Interviewer: What is the target?

Designer: A DUF2087 domain-containing protein from Bacillaceae, or possibly just one domain of it.

Interviewer: The target sequence is: MPKKEKKRVIILLYISRKFQKNTYYTEKEVNEILKDVFEDFVMIRRYLIDYKFLNRNKEGTKYRVVNI

The starting antibody Fv, numbered sequentially along each chain, is: VH: QVQLVESGGGVVQPGRSLRLSCAASGFTFIVLSDHWVRQTPDRGLEWVAIITADGFFDFYADSVKGRFTISRDNYKNTLYLQMNSLRAEDTAVYFCARRVKRRGSKKSRYYWGQGTLVTVSS VL: DIQMTQSPSTLSASVGDRVTITCRASQSVDNYLAWYQQKPGKAPKLLIYKASNLETGVPSRFSGSGSGTEFTLTISGLQPDDFVTYYCLQYYDPRTFGQGTKVEIK

Predicted complex (target, then binder):
Amino acid sequence: MPKKEKKRVIILLYISRKFQKNTYYTEKEVNEILKDVFEDFVMIRRYLIDYKFLNRNKEGTKYRVVNI
Amino acid sequence: QVQLVESGGGVVQPGRSLRLSCAASGFTFIVLSDHWVRQTPDRGLEWVAIITADGFFDFYADSVKGRFTISRDNYKNTLYLQMNSLRAEDTAVYFCARRVKRRGSKKSRYYWGQGTLVTVSS
Amino acid sequence: DIQMTQSPSTLSASVGDRVTITCRASQSVDNYLAWYQQKPGKAPKLLIYKASNLETGVPSRFSGSGSGTEFTLTISGLQPDDFVTYYCLQYYDPRTFGQGTKVEIK
Repeated sequence: MPKKEKKRVIILLYISRKFQKNTYYTEKEVNEILKDVFEDFVMIRRYLIDYKFLNRNKEGTKYRVVNI
Repeated sequence: QVQLVESGGGVVQPGRSLRLSCAASGFTFIVLSDHWVRQTPDRGLEWVAIITADGFFDFYADSVKGRFTISRDNYKNTLYLQMNSLRAEDTAVYFCARRVKRRGSKKSRYYWGQGTLVTVSS
Repeated sequence: DIQMTQSPSTLSASVGDRVTITCRASQSVDNYLAWYQQKPGKAPKLLIYKASNLETGVPSRFSGSGSGTEFTLTISGLQPDDFVTYYCLQYYDPRTFGQGTKVEIK
């Protein structure tokens, strides 16, 4: 794993811990949590989904942290 | 006050590479993110690339994804745009921008460079 | 990919006029909409952020409104320096400019 990628994963893991396990969030609620971390919170939300720290349903109405 | 000065623009042939630099100065601000924005007379403004202050998260416009790379050197306080596989449609004035805030402030603002011209033609 | 459509592309007006510029998003951007002014040969200048908030140092003749998919920039009492180009920018996901509106002296 490239050094940049490894640090990216560590940071995303840290961010994912701001979400409670076994809790469903709306997209707006996810955005509100991420807003305090980054101005471009949708960019980070996409990273969290792509790296599988968050899952969402097909409709984008339910988000939850991935149990790992 | 933050000052941004771009360099590295010029005339290059299609398919070639070019690296733009943006030297930043200014000592009283916390950097939040760095940006490249380009402008053509016929297509207007395009937000090309974004990188977070820590250098680990980046995003690209679809038009440049896979060809351009944004990066930062925090020691040199310099932002870069590596442009590979250049096309005629990449001809534009390229601006760097830096989003900052003062310590203790909740409000951020952007500072902009003067722009540097990149011309891609045979 | 959120598309931003500005109208009109060109607007002719006189000093003192009140003008409006409209921006439509292909999907909701909530209130994450900014308006930029750009003078020839200069970097863009932020006027309005979060759809309606006036940036520090921007004259009060500039105002913004809207949410979701429809937004307007209003300039009340055009001044000579206002005959330049204006861009909307959505910054919800991630950042897309409209194509611009050139305001020209009649």

Where is the site?

Designer: It spans helical stretches within target residues 4–12, 27–35 and 41–47, plus the Phe38–Glu39–Asp40 loop. All structures and binding effects here are computed, not measured.

Interviewer: Where does heavy-chain Gly55→Ala stand relative to the starting design, our reference?

Designer: Level, by prediction. In CDR-H2, glycine only grazes target Lys4, while alanine makes a backbone hydrogen bond to it. Heavy-chain Thr52 loses contact with target Phe38, so the changes may cancel. Glycine stays.

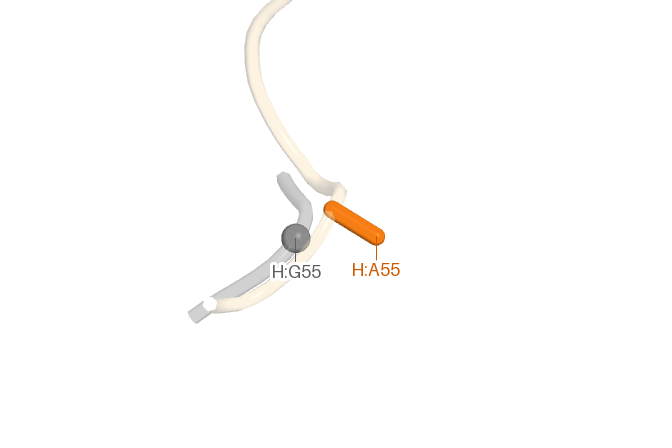
Heavy-chain Gly55→Ala, with no target residue near enough to draw; close-ups show old side chains in gray, new ones in orange and target residues in blue. Throughout, dashed lines are the polar contacts of just the one model drawn; the description keeps to bonds found in a majority of the models.

Interviewer: Would swapping in light-chain Tyr92→Ile improve our hit?

Designer: No, it's predicted to be a lateral change. This CDR-L3 tyrosine lies against target Phe41 and hydrogen-bonds to target Asn31. Isoleucine keeps only the Phe41 contact, suggesting that nonpolar packing matters more here than that bond. Tyrosine stays.

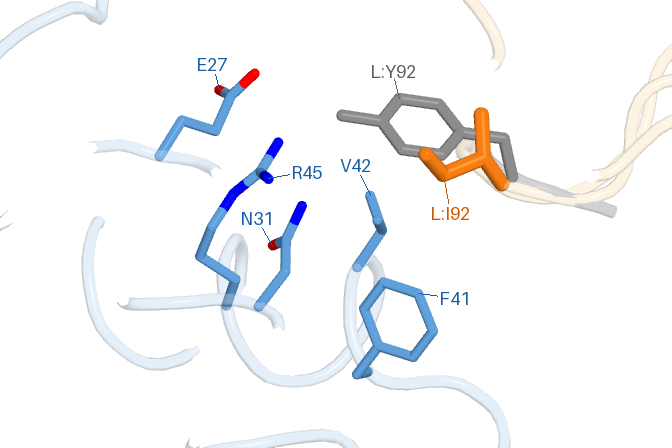
Light-chain Tyr92→Ile beside target Asn31, Phe41 and Val42.

Interviewer: If the reference acquires heavy-chain Phe57→Trp/Ser108→Asn and light-chain Pro94→Ser, which way does binding move?

Designer: Downward, the model predicts, and it cannot place the variant reliably. Heavy-chain Phe57, in CDR-H2, nestles among target Arg8, Ile11, Leu12, Phe38, Ile44 and Tyr47. The other two positions merely brush target Glu39 and Arg46, respectively. Tryptophan may crowd that largely hydrophobic pocket, but the round doesn't isolate it. All three are dropped.

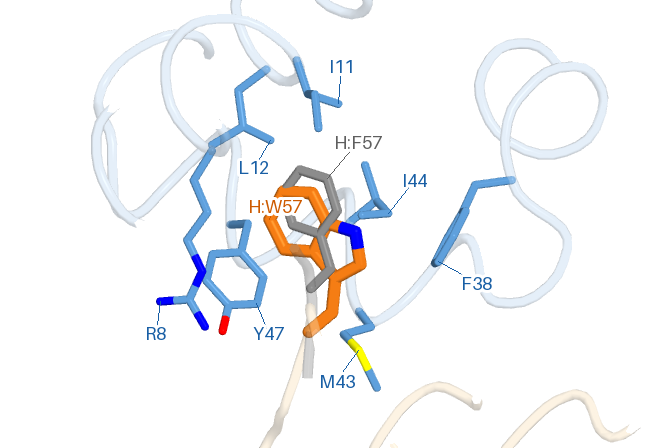
Heavy-chain Phe57→Trp among target Arg8, Ile11, Leu12, Phe38, Ile44 and Tyr47.

Interviewer: True or false: heavy-chain Phe59→Trp costs some binding.

Designer: False; it gains predicted binding and becomes the reference. Both rings rest on target Met43 from CDR-H2, so no new partner explains the gain. The broader indole may cover the methionine better.

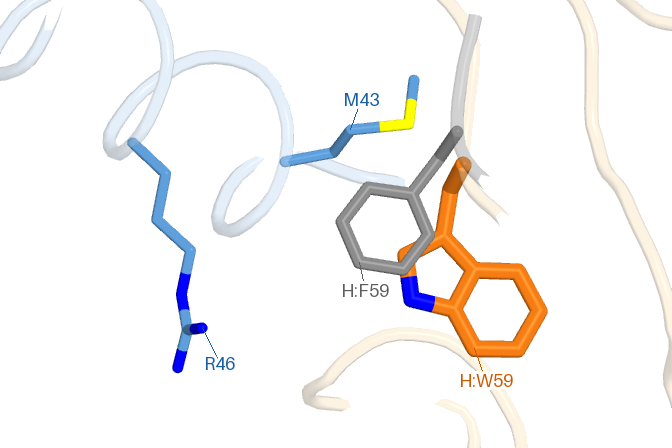
Heavy-chain Phe59→Trp near target Met43 and Arg46.

Interviewer: Assuming heavy-chain Phe57→Pro were built, would it beat the reference?

Designer: Probably not; it's predicted to fall far short, with no dependable binding arrangement. Proline cannot reach into the pocket around target Ile11, Leu12 and Ile44 as the phenyl ring does, and it constrains the backbone. Either could explain the loss. Phenylalanine stays.

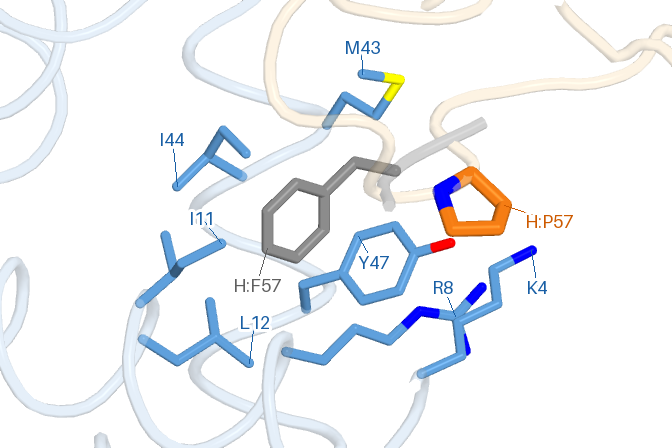
Heavy-chain Phe57→Pro, laid onto the earlier design's pose, with target Ile11, Leu12, Ile44 and Tyr47.

Interviewer: Where does heavy-chain Asp58→Met stand?

Designer: Ahead in predicted binding, so it's the new reference. This CDR-H2 aspartate makes two hydrogen bonds to target Tyr47, and methionine keeps only the backbone one. The contacts don't explain the gain, though a neutral side chain may be easier to strip of water than a carboxylate.

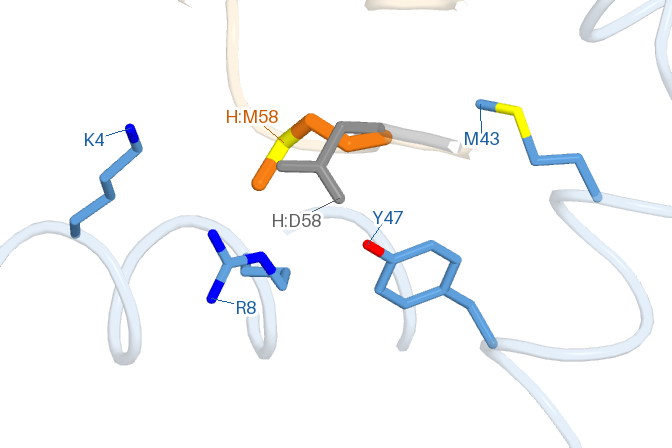
Heavy-chain Asp58→Met near target Lys4, Arg8, Met43 and Tyr47.

Interviewer: Would heavy-chain Phe56→Ile/Phe57→Pro with light-chain Tyr92→Ala improve our hit?

Designer: No, it's a large predicted setback, and the docking becomes uncertain. In the reference, heavy-chain Phe56 lies against target Lys4, Lys7 and Ile11, with a backbone hydrogen bond to target Arg8. The variant removes that ring along with those filling the pocket and covering target Phe41. The proline is very damaging alone, so we learn little about its companions. None is kept.

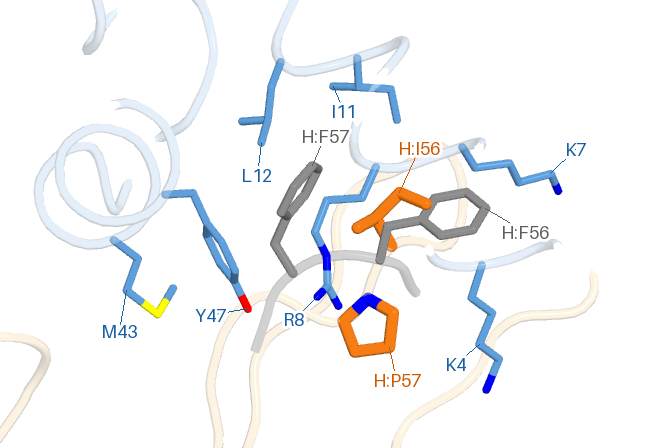
Heavy-chain Phe56→Ile/Phe57→Pro with target Lys4, Lys7, Arg8, Ile11, Leu12 and Tyr47.

Interviewer: With heavy-chain Thr52→Met, which way does binding move?

Designer: Probably nowhere; the prediction stays flat. Threonine, in CDR-H2, touches target Phe38, and the longer methionine also reaches target Asp40 and Met43. Elsewhere, heavy-chain Leu32 takes over packing against target Glu39 from heavy-chain Arg99, heavy-chain Phe57 picks up target Phe38, and light-chain Tyr32 bonds to target Lys35. The extra contact brings no clear benefit, so the reference stands.

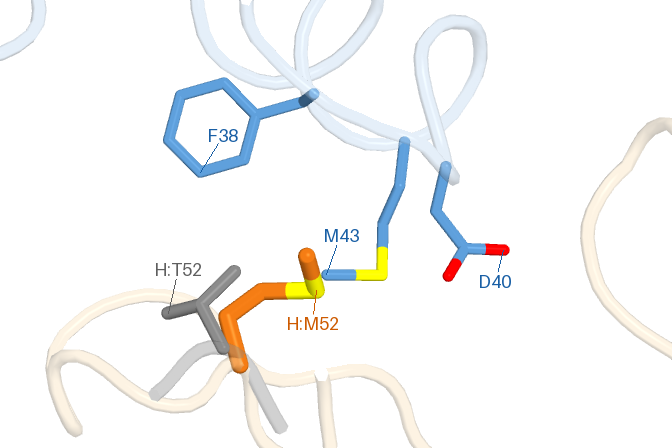
Heavy-chain Thr52→Met beside target Phe38, Asp40 and Met43.

Interviewer: True or false: light-chain Arg95→Tyr costs some binding.

Designer: True; much predicted binding is lost. This CDR-L3 arginine forms salt bridges with target Glu39 and Asp40, whereas tyrosine offers just a hydrogen bond to Asp40. Target Phe38 also trades heavy-chain Thr52 for Phe57 as a partner. The acidic loop seems to need a positive charge here, and arginine stays.

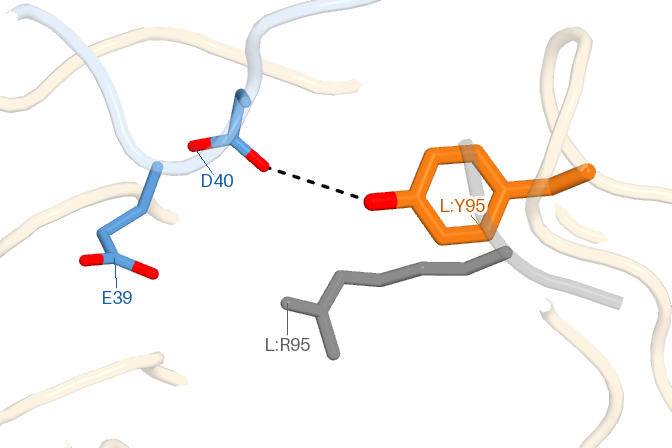
Light-chain Arg95→Tyr facing target Glu39 and Asp40.

Interviewer: Would a heavy-chain Ser33→Tyr variant beat the reference?

Designer: Probably not; it's predicted to fall short. This CDR-H1 serine touches target Phe38. Tyrosine extends over target Glu39 and Asp40 too, hydrogen-bonding to both the backbone and side chain of Asp40. However, heavy-chain Ile50 loses target Met43, so the bulky ring may disturb the neighbouring fit. Serine stays.

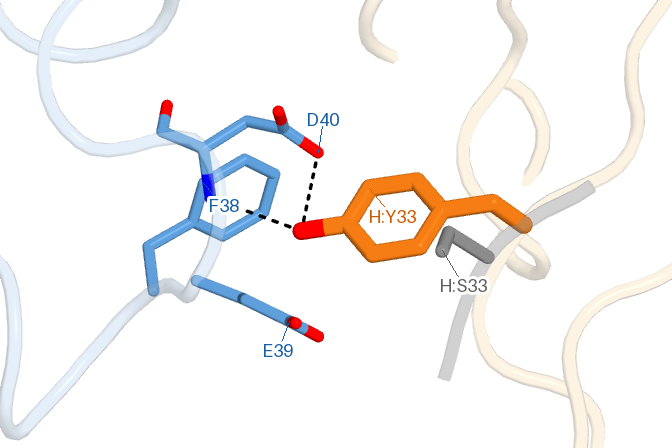
Heavy-chain Ser33→Tyr against target Phe38, Glu39 and Asp40.

Interviewer: Where does heavy-chain Gly55→Pro/Phe57→Trp with light-chain Tyr32→Phe stand?

Designer: Far behind in the prediction, with no trustworthy placement. Proline stiffens CDR-H2 near target Lys4, tryptophan enlarges the pocket residue, and phenylalanine removes a hydroxyl from the CDR-L1 ring against target Phe41. Both variants carrying this tryptophan fall behind, which makes it suspect without proving it responsible. The reference is unchanged.

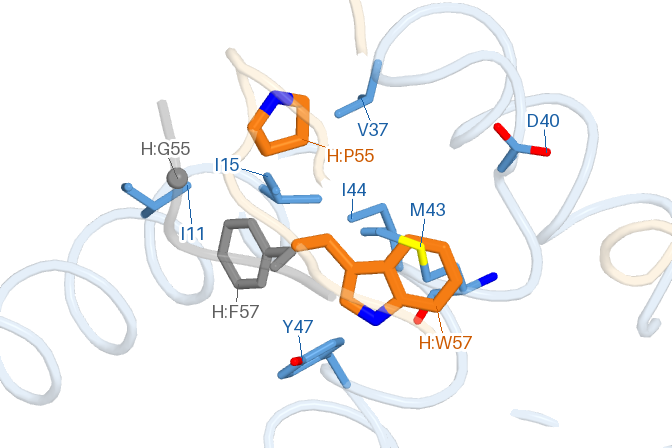
Heavy-chain Gly55→Pro/Phe57→Trp, laid onto the earlier design's pose, with target Ile11, Met43, Ile44 and Tyr47.

Interviewer: Would heavy-chain Thr52→Gln/Phe56→Leu with light-chain Asp30→Tyr improve our hit?

Designer: Yes, it's a predicted improvement, and all three enter the reference. Heavy-chain Gln52 keeps target Phe38, adds target Met43 and hydrogen-bonds to target Asp40, which its amide suits. Heavy-chain Leu56 retains target Lys4, Lys7 and the backbone bond to Arg8, exchanging packing on Ile11 for packing on Arg8.

In CDR-L1, the aspartate has no lasting contact, while light-chain Tyr30 hydrogen-bonds to target Glu27, plausibly a better partner for a hydroxyl than for another acid. Light-chain Tyr92 also gains bonds to target Glu27 and Arg45, and heavy-chain Phe57 reaches target Phe38. No single substitution can take the credit.

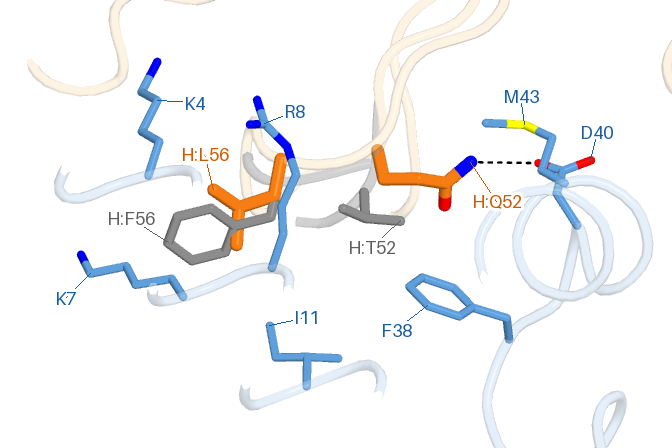
Heavy-chain Thr52→Gln/Phe56→Leu with target Lys4, Lys7, Arg8, Phe38, Asp40 and Met43.

Interviewer: If we add heavy-chain Ser33→Arg/Phe57→Tyr and light-chain Tyr30→Arg, which way does binding move?

Designer: Sharply downward, by prediction, and the complex has no reliable geometry. The arginines might seem to suit target Asp40 and Glu27. But the first puts bulk where serine only skims the surface, and the second replaces a hydrogen-bonding ring. Tyrosine meanwhile brings a hydroxyl to the hydrophobic pocket. Any of these could contribute, and none is kept.

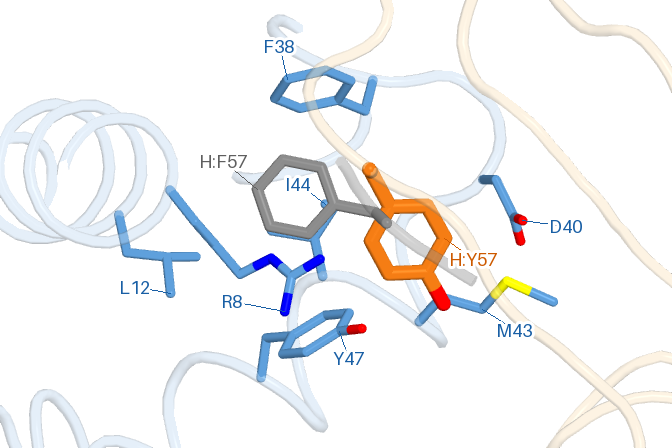
Heavy-chain Phe57→Tyr among target Arg8, Leu12, Phe38, Ile44 and Tyr47.

Interviewer: True or false: heavy-chain Leu56→Asp/Phe57→Leu with light-chain Arg95→His costs some binding.

Designer: True; the predicted loss is large. Heavy-chain Asp56 keeps the backbone bond to target Arg8 but none of the packing. Heavy-chain Leu57 holds target Arg8, Ile44 and Tyr47, losing Ile11, Leu12 and Phe38. Light-chain His95 scarcely reaches target Asp40, and the salt bridge disappears. Heavy-chain Gln52 also leaves target Phe38 and Met43. New contacts along the target loop apparently don't compensate, so the reference holds.

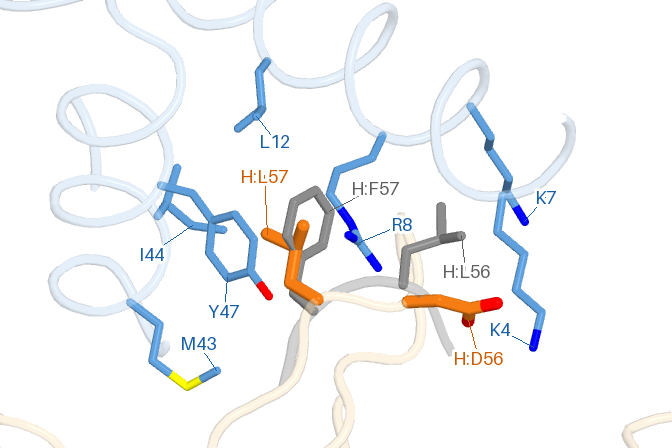
Heavy-chain Leu56→Asp/Phe57→Leu with target Lys4, Lys7, Arg8, Ile44 and Tyr47.

Interviewer: Would heavy-chain Phe57→Ile/Arg99→Ser with light-chain Asp93→Tyr beat the reference?

Designer: Probably not; predicted binding falls short. Heavy-chain Ile57 touches target Met43, Ile44 and Tyr47 but misses the rest of the pocket. In CDR-H3, heavy-chain Ser99 replaces salt bridges to target Glu39 and Asp40 with a hydrogen bond to Glu39. In CDR-L3, light-chain Tyr93 gives up packing on target Val42 and a salt bridge to target Arg46. The bonds from heavy-chain Gln52 and light-chain Tyr30 go too. These losses can't be weighed separately, and the variant is dropped.

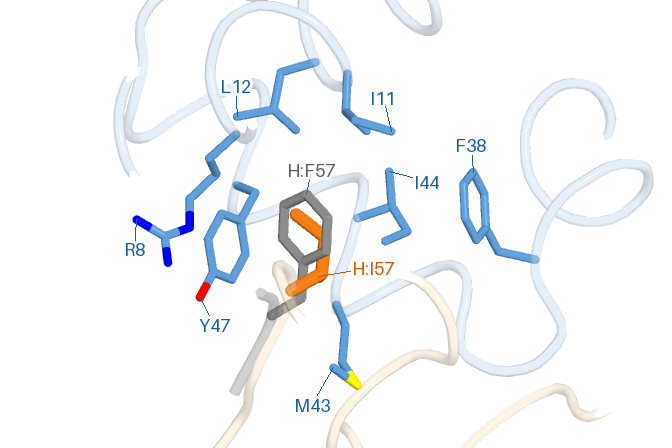
Heavy-chain Phe57→Ile among target Arg8, Ile11, Leu12, Met43, Ile44 and Tyr47.

Interviewer: Which design comes out best overall?

Designer: The one with heavy-chain Thr52→Gln/Phe56→Leu/Asp58→Met/Phe59→Trp and light-chain Asp30→Tyr. It is predicted to bind far better than the start, with a confidently modelled interface.

Its sequence is: VH: QVQLVESGGGVVQPGRSLRLSCAASGFTFIVLSDHWVRQTPDRGLEWVAIIQADGLFMWYADSVKGRFTISRDNYKNTLYLQMNSLRAEDTAVYFCARRVKRRGSKKSRYYWGQGTLVTVSS VL: DIQMTQSPSTLSASVGDRVTITCRASQSVYNYLAWYQQKPGKAPKLLIYKASNLETGVPSRFSGSGSGTEFTLTISGLQPDDFVTYYCLQYYDPRTFGQGTKVEIK

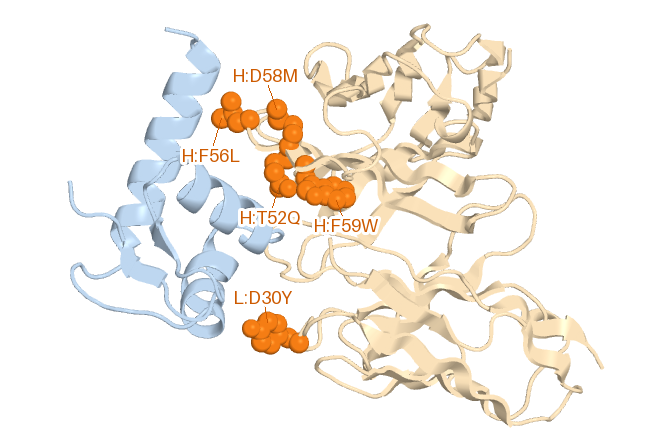
The whole final complex, with the target pale blue, the binder pale orange and side chains that differ from the start as orange spheres.

Interviewer: So what does this target want from a binder?

Designer: The predictions favor phenylalanine at heavy-chain 57, filling the hydrophobic pocket. Every variant that replaces it falls behind, though only proline is tested alone. Nearby, they favor heavy-chain Trp59 over target Met43 and neutral heavy-chain Met58 beside target Tyr47.

At the acidic Glu39–Asp40 target loop, they favor light-chain Arg95 and, less directly, heavy-chain Arg99. Light-chain Asp93 complements target Arg46, also on indirect evidence, while light-chain 92 accepts either tyrosine or isoleucine against target Phe41. Heavy-chain Gln52 and Leu56 and light-chain Tyr30 are supported as a group.

The predictions argue against shrinking or enlarging the pocket ring, removing the salt bridges, adding bulk at heavy-chain 33, and assuming that more contacts mean a better fit.